# Mutations in a minibinder designed against a putative pre-16S rRNA nuclease

The target is a putative pre-16S rRNA nuclease from the Parcubacteria group, and the sequence used may represent a single domain. The binding site combines a largely helical surface near its C-terminal end with a strand and loop closer to its N terminus. The binder is a helical miniprotein of 82 residues. All structures and all statements about binding here come from computation, not from experiment.

Target sequence: MSNSELKRILGIDFGTKKVGIAVSDEGGNFALPKIVLPNDKDLVYNVKSIIEEENINEIVIGESVNYKGEENLVMKDTKDFVEKLKEFSDALVTFEPEFLTSSQVRNTQGESKMIDASAAALILQSFLDKRNNK

Starting binder sequence: QSEEELIIYLFEELLEILVRAPGSDPKILERLAKEYYETFKKMFKEDAEENGIDEEEAEEVLKKLEEAYQNSLKRIRERNRQ

Folding the sequences together gives this model.
């Protein structure tokens, strides 16, 4: 077993213009905001680089639904992005509900990198809390 | 102004998760709080430069980030003396 490389979990807040990225700490208990990437033609390539750099074996992506539980338009683009990631990575992809955090980001128009990265961290943190029975 | 309020809110939410974490090593929690703080400072400074935010407004946000960070350290330390 690799004793110097710890597998980490990537959190993603997928937006129409920007994508917020977070990574779990080495113990798998806390989410750390990492970076914001433009949602452009290079997005998949840039995320692939992060997956390799951080030794990611699991990806948590926010699931945006309206209050009726219906997928919004950004979720269609999110699912297309996931399909492209699967062409080069075997990382497990899990969708995490983001009703509270997503609403706050959408309402402020999400212009700040810090807001987008923080949203990704909160999505990942919610997943980590559930996994760790917190 | 509302964007700045959301930035502070989100930072405080992440810090609160650390402060309330049961059974965690306080030195690990302090290191993570510092990582959150340094990351938020860096990203905010980048946003301020890109969006042309006034220097006085930016300094006020940075001050609030530091206050929240210092409060989180105090709470982590006090909790572990109990």
């Amino acid at each position: 077993m690799s004793n110097s490389e710890l597998k980490r979990i990537l959190g993603i807040d997928f937006g129409t213009k920007k994508v917020g990225i977070a990574v779990s700490d080495e113990g798998g208990n806390f989410a750390l905001p990492k970076i914001v990437l433009p949602n452009d033609k290079d997005l998949v390539y840039n995320v692939k680089s992060i997956i390799e750099e951080e030794n990611i074996n699991e990806i948590v992506i926010g699931e945006s639904v309206n209050y009726k539980g219906e997928e919004n338009l950004v979720m269609k683009d999110t699912k297309d992005f996931v399909e492209k990631l699967k062409e080069f990575s075997d990382a497990l992809v899990t969708f995490e509900p983001e009703f509270l955090t997503s609403s706050q980001v959408r309402n402020t128009q999400g212009e700040s990198k810090m807001i987008d990265a923080s949203a990704a961290a909160l999505i990942l943190q919610s997943f980590l809390d559930k996994r760790n029975n917190k | 102004q509302s964007e700045e309020e959301l930035i502070i809110y989100l930072f405080e939410e992440l810090l609160e998760i650390l402060v309330r974490a049961p059974g965690s090593d306080p030195k690990i929690l302090e290191r993570l709080a510092k990582e959150y703080y340094e990351t938020f400072k860096k990203m905010f400074k980048e946003d301020a430069e890109e969006n042309g935010i006034d220097e006085e407004e930016a300094e006020e946000v940075l001050k609030k980030l530091e206050e929240a960070y210092q409060n989180s350290l105090k709470r982590i330390r006090e909790r572990n003396r109990q």

In the starting model, the binder's first helix lays nonpolar side chains against target Met114, Ile115 and Ser118, while the end of that helix and the following loop gather around target Phe30. The second helix runs past target Leu32 and Pro33 and presents acidic side chains to target Lys113. Every mutation is in the binder, and each variant is built from, and compared with, the best design so far.

## Variant 1: L6V and M43Q

This variant ranks worse than the starting design, which is retained. In the first helix, Leu6 touches target Thr108 and Ile115; the shorter valine keeps Ile115 and trades Thr108 for Val105. In the second helix, Met43 lies against target Ile35, Met114 and Ala117, whereas glutamine reaches only Lys113 and Met114. Binder Ile7 and Phe44 also lose Met114. A polar amide plausibly suits this nonpolar patch poorly, although the two mutations cannot be separated.

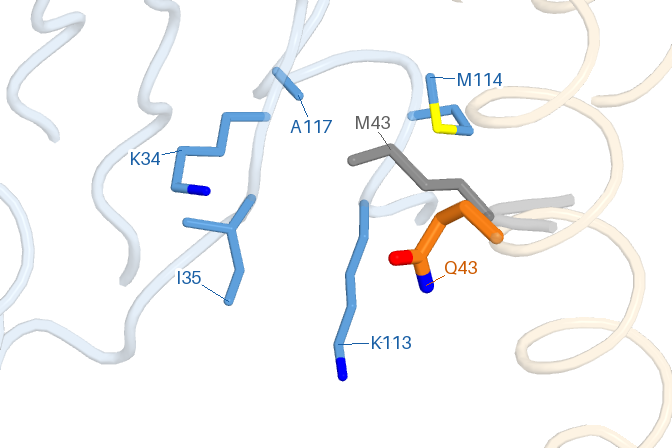
M43Q near target Ile35, Lys113, Met114 and Ala117, with the old side chain in gray, the new one in orange and target residues in blue. Each close-up shows one of several predicted models, with close polar atoms joined by dashes; only those that persist from model to model count as bonds in the text.

## Variant 2: L14I

L14I is computed to be favorable and is carried forward. Leu14, in the first helix, touches target Pro33, and isoleucine keeps that contact while adding Ser118. The two side chains are equal in size, so the gain probably reflects shape, with branching nearer the backbone fitting between the target's strand and helix. The improvement comes even though binder Tyr36 loses its hydrogen bond to the backbone of target Ala31.

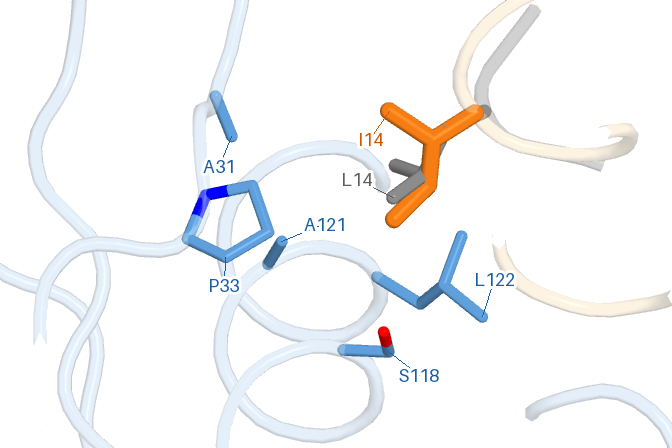
L14I with target Pro33, Ser118 and Leu122.

## Variant 3: I14V and R31Q

The pair ranks worse and is discarded. Valine, one carbon smaller than Ile14, leaves target Pro33 and Ser118 and touches Leu122 instead. In the second helix, Arg31 forms a salt bridge with target Glu26, but neutral glutamine finds no lasting partner. Either the reduced nonpolar bulk or the missing charge pair could account for the decline.

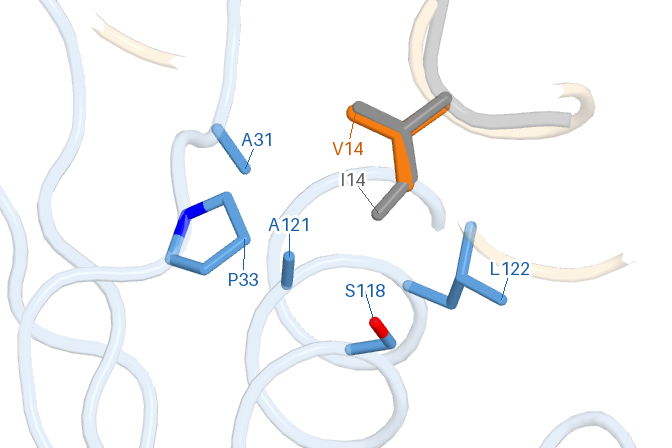
I14V with target Pro33, Ser118 and Leu122.

## Variant 4: I17Y and L18R

The outcome is far worse, and neither mutation is kept. At the end of the first helix, Ile17 and Leu18 both rest against target Phe30, and Ile17 also meets Gln125. The variant cannot be placed reliably on the target, so its new contacts are unknown. A bulky phenol and a charged side chain may disrupt the nonpolar cover around Phe30.

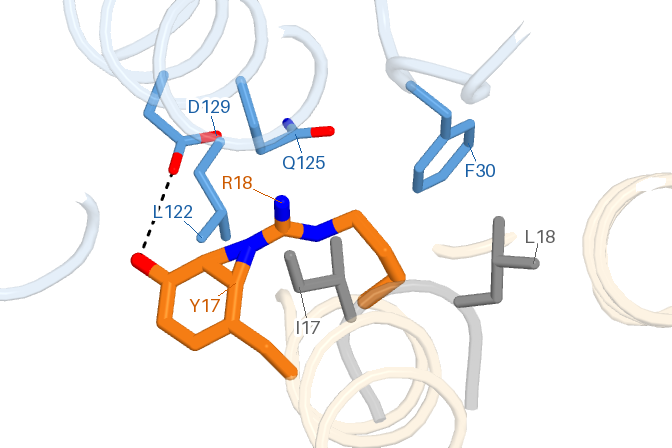
I17Y and L18R with target Phe30, Leu122, Gln125 and Asp129.

## Variant 5: E3F

E3F is computed to be unfavorable and is dropped. Glu3, at the start of the first helix, touches target Ile115. Phenylalanine keeps this contact and extends to Gln109 and Ser112, while binder Tyr36 loses target Leu32. The contacts do not clearly explain the result, though the ring's new neighbors are polar and may offer it little burial.

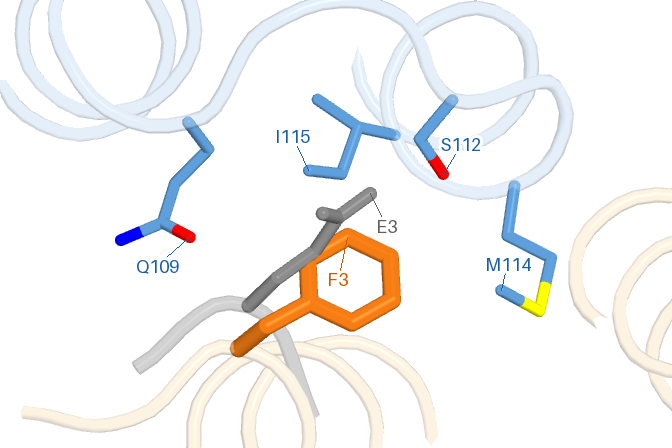
E3F with target Gln109, Ser112 and Ile115.

## Variant 6: I14W and L32M

This combination ranks far worse and is rejected. Tryptophan abandons the Ile14 partners, target Pro33 and Ser118, for Ala121, Leu122 and Gln125 farther along the target helix. Binder Leu10 loses Ser118 as well. In the second helix, methionine at binder position 32 preserves the leucine's contacts with target Asp25 and Phe30. An oversized indole is therefore the likelier cause, but it is not tested alone.

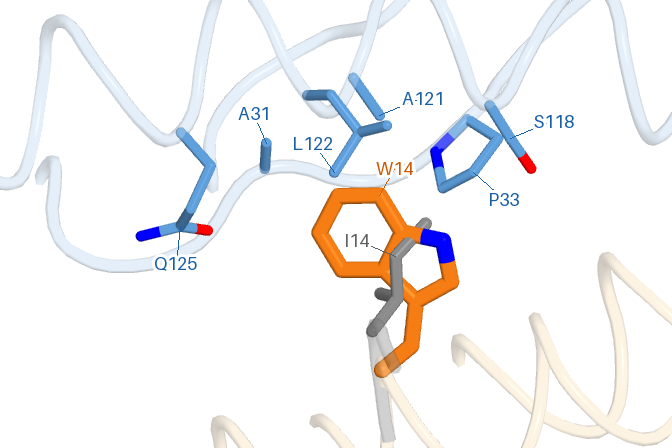
I14W with target Pro33, Ser118, Ala121, Leu122 and Gln125.

## Variant 7: M43F and E56K

Together these mutations are computed to be strongly unfavorable, and the L14I design stands. Met43 here touches target Met114 and Ala117; phenylalanine keeps both and adds Lys34, Ile35 and Lys113. Position 56, in the third helix, stays clear of the target as either glutamate or lysine. The broader footprint does not explain the decline, and an indirect effect of the charge reversal cannot be excluded from this variant.

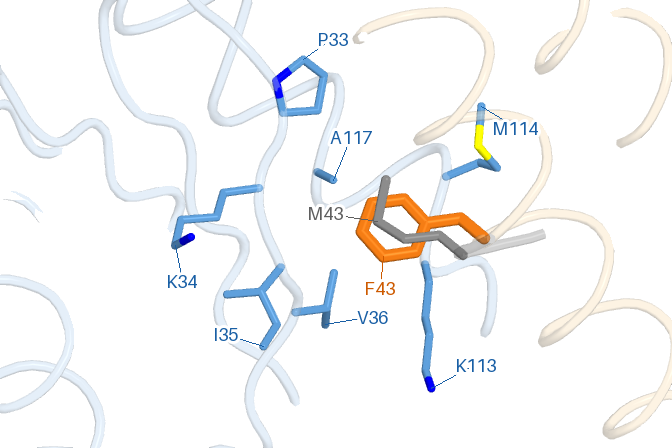
M43F, from the variant with E56K, with target Lys34, Ile35, Lys113, Met114 and Ala117.

## Variant 8: M43F

On its own, M43F also ranks far worse and is not adopted, so E56K is not needed for the preceding decline. The ring again adds target Lys34, Ile35 and Lys113 to the methionine's partners. In this version of the binder, a rigid ring may fit between the target's strand and helix less readily than a flexible thioether. Touching more residues does not ensure stronger predicted binding.

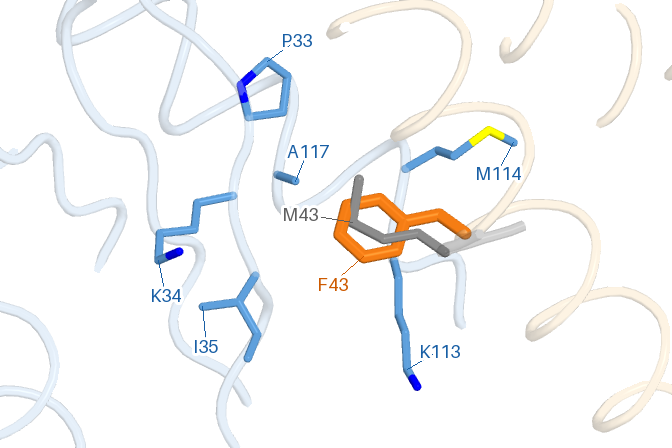
M43F alone with target Lys34, Ile35, Lys113, Met114 and Ala117.

## Variant 9: L32P, Y36W and F44H

The triple mutant ranks far worse and is set aside. All the changes lie in the second helix. Proline at binder position 32 gives up target Asp25 and Phe30 and touches target Leu32 instead. Trp36 keeps Pro33 but loses the tyrosine's contact with target Leu32, and His44 meets Met114 as phenylalanine does. Binder Arg31 also loses its salt bridge to target Glu26. Proline cannot donate a backbone hydrogen bond and may distort the helix, although its share of the effect is unresolved.

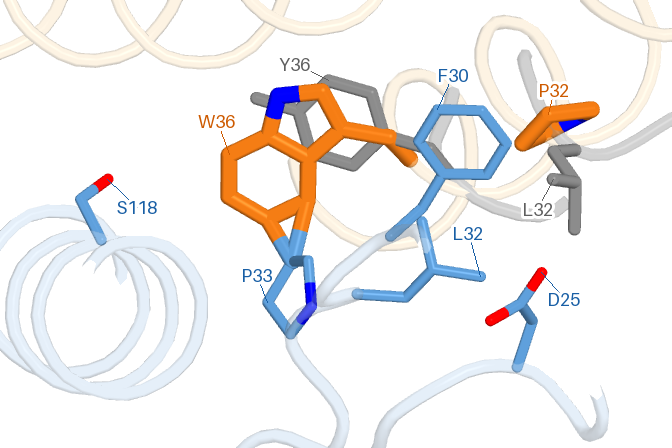
L32P and Y36W with target Asp25, Phe30, Leu32 and Pro33.

## Variant 10: S24H and I28Y

This variant ranks better and becomes the best design so far, joining both mutations to L14I. Ser24, in the loop after the first helix, only grazes target Phe30, whereas histidine lies against it. Ile28, early in the second helix, has no lasting partner; tyrosine rests against target Asp25 and hydrogen bonds to Asp25 and Glu26. The longer side chains appear to match this target loop, offering a ring to its phenylalanine and a hydroxyl to its acidic residues. Either or both may supply the gain.

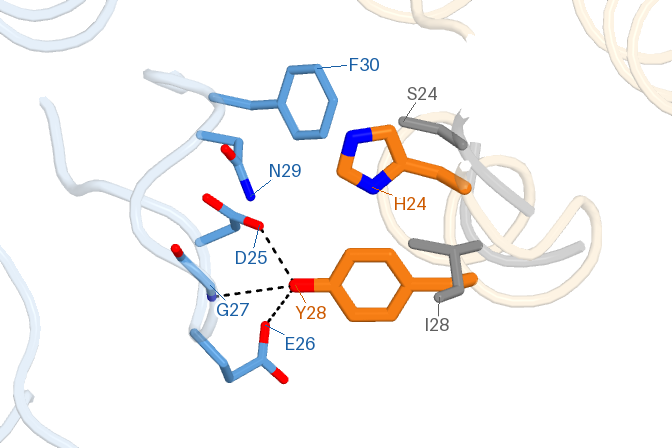
S24H and I28Y with target Asp25, Glu26, Asn29 and Phe30.

## Variant 11: S2Y, H24V and M43Y

The set is computed to be strongly unfavorable, and none of it is retained. Near the binder's N terminus, Ser2 only brushes target Gln109, while tyrosine contacts Thr108 and Gln109 and hydrogen bonds to the Thr108 backbone. Val24 largely surrenders the histidine's contact with target Phe30. Tyr43 keeps target Met114, loses Ala117, and gains Ile35, Lys113 and a hydrogen bond to the Val36 backbone. The new hydrogen bonds do not rescue the variant; uncovering Phe30 and adding bulk at position 43 are both plausible costs.

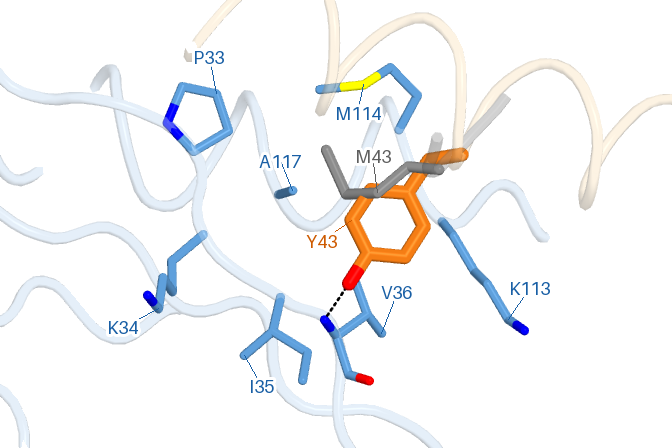
M43Y with target Ile35, Val36, Lys113, Met114 and Ala117.

## Variant 12: F44Y

F44Y leaves the ranking essentially unchanged and is not carried forward. Either ring at this second-helix position rests against target Met114. Binder Asp47 gains a hydrogen bond to target Ser112, without evident benefit. The added hydroxyl appears to be tolerated but has no target hydrogen bond of its own.

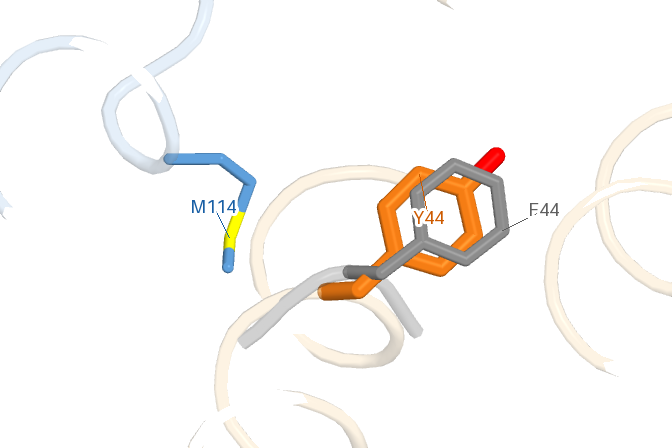
F44Y with target Met114.

## Variant 13: Y36T and F44Y

This pair ranks about the same, so the best design so far remains in place. Tyr36 lies against target Leu32 and Pro33, which the much smaller threonine only skims. Tyr44 retains Met114, and binder Phe40 now reaches Pro33. Since F44Y alone is neutral, the large ring at position 36 seems dispensable, perhaps because Phe40 partly takes its place.

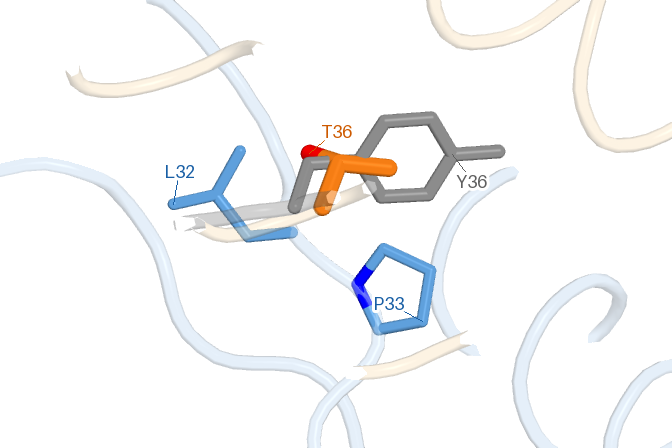
Y36T with target Leu32 and Pro33.

## Variant 14: F40L

F40L is computed to be roughly neutral and is not adopted at this step. Phe40, in the second helix, touches target Met114, and leucine touches both Met114 and Pro33. Binder Phe11 gains Met114 while Phe44 and Asp47 lose it, and Ile14 gains target Leu122. The smaller side chain seems to redistribute packing with no net advantage.

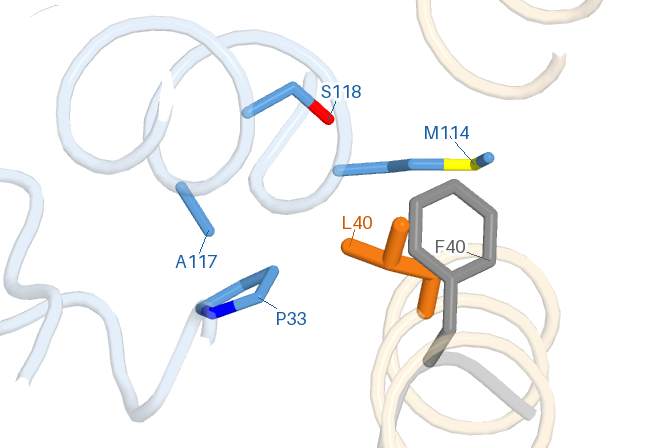
F40L with target Pro33, Met114, Ala117 and Ser118.

## Variant 15: E12G

The ranking hardly moves with E12G, and the glutamate stays. Position 12 is in the first helix, but neither side chain engages the target, which fits the neutral result. Glycine generally destabilizes helices, although no such cost is apparent in this comparison.

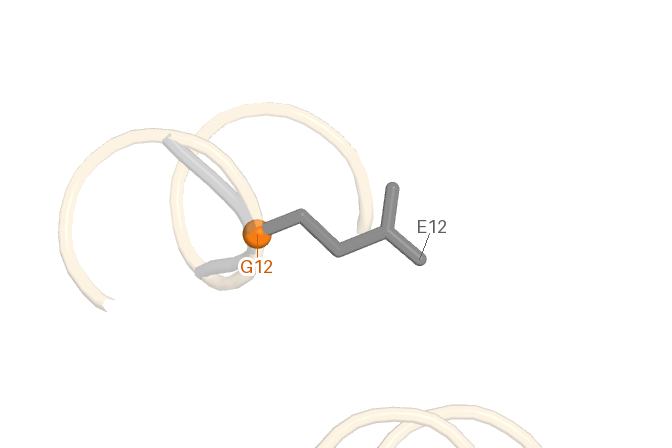
E12G, with no target residue close enough to be shown.

## Variant 16: Q1S, Y36T and F40L

This combination ranks better, and all its mutations are carried forward. Residue 1 remains away from the target as either glutamine or serine. Thr36 keeps target Pro33 but releases target Leu32, and Leu40 adds Pro33 to the phenylalanine's contact with Met114. In the first helix, Leu6 gains target Gln104, Phe11 gains Met114 and Ile14 gains Leu122.

Y36T, paired with F44Y, and F40L alone are each neutral in the earlier variants. Shrinking both neighboring rings may let the binder's helices settle more closely on the target, but a contribution from Q1S cannot be ruled out.

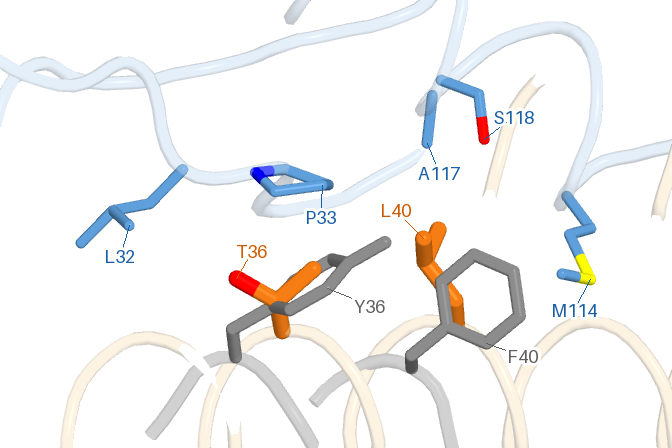
Y36T and F40L with target Leu32, Pro33, Met114 and Ser118.

## Variant 17: M43F and N51M

The variant ranks about level with the best design so far, which is kept. Met43 now touches target Ile35, Val36, Lys113, Met114 and Ala117, and phenylalanine exchanges Val36 for Lys34. Late in the second helix, Asn51 hydrogen bonds to the backbone of target Glu111; methionine loses that bond and touches Ser112. Binder Glu3 also comes close to the like-charged Glu111.

The large penalty seen earlier with M43F is absent, so it depends on context. The smaller residues at positions 36 and 40 may leave room for the ring, or N51M may compensate.

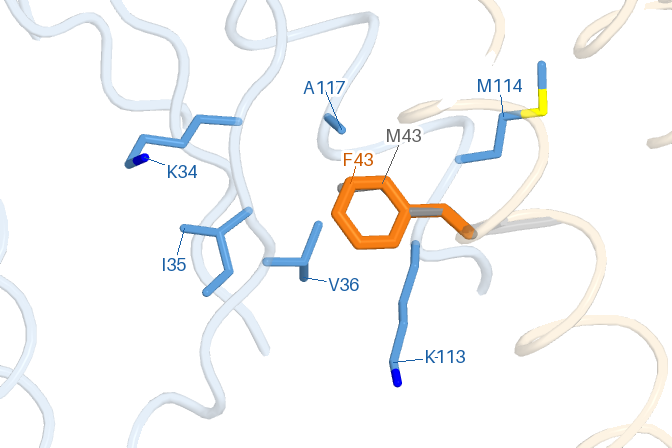
M43F, from the variant with N51M, with target Lys34, Ile35, Val36, Lys113, Met114 and Ala117.

## The final design

The best design overall is variant 16, which carries Q1S, L14I, S24H, I28Y, Y36T and F40L. It ranks far better than the starting design, and its interface is predicted with confidence.

Final binder sequence: SSEEELIIYLFEEILEILVRAPGHDPKYLERLAKETYETLKKMFKEDAEENGIDEEEAEEVLKKLEEAYQNSLKRIRERNRQ

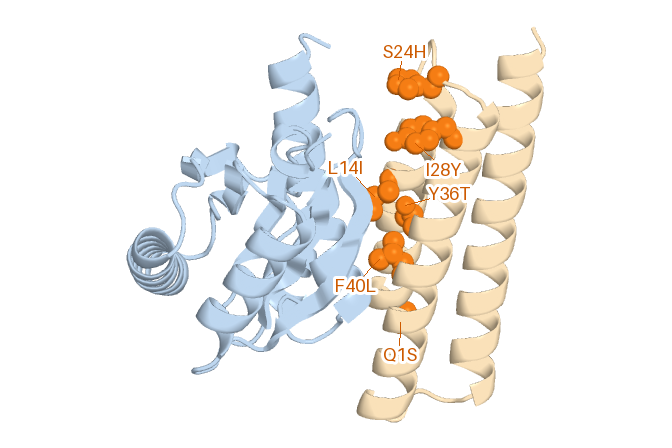
The final complex, with the target in pale blue, the binder in pale orange and side chains that differ from the start as orange spheres.

## What the predictions favor against this target

The predictions favor a nonpolar face along the target helix. Binder Leu6, Ile7 and Leu10 cover target Ile115, while Ile7, Phe11, Leu40, Met43, Phe44 and third-helix Leu65 surround Met114. Position 14 does best with a mid-sized branched side chain, isoleucine, beside target Ser118 and Leu122. Near target Pro33, the compact pair Thr36 and Leu40 features in the best design. Flexible methionine is the most dependable choice at position 43, where no variant with a polar or aromatic replacement ranks better.

Target Phe30 is enclosed by binder Ile17, Leu18, Ala21, His24, Leu29 and Leu32, favoring mostly aliphatic side chains with a ring at position 24. Polar partners flank these nonpolar patches: binder Tyr28 hydrogen bonds to target Asp25, Glu46 and Glu50 pair with Lys113, and Asp47 and Asn51 hydrogen bond to the segment from Glu111 to Met114. Several of these residues are never mutated, so their roles rest on the modelled contacts alone.

The predictions disfavor phenylalanine at position 3 and, depending on its neighbors, at position 43. Evidence from combined mutations also cautions against valine or tryptophan at position 14, bulky or charged replacements at 17 and 18, and proline in the second helix. Throughout, predicted binding appears to follow the fit of each side chain more than the breadth of its contacts.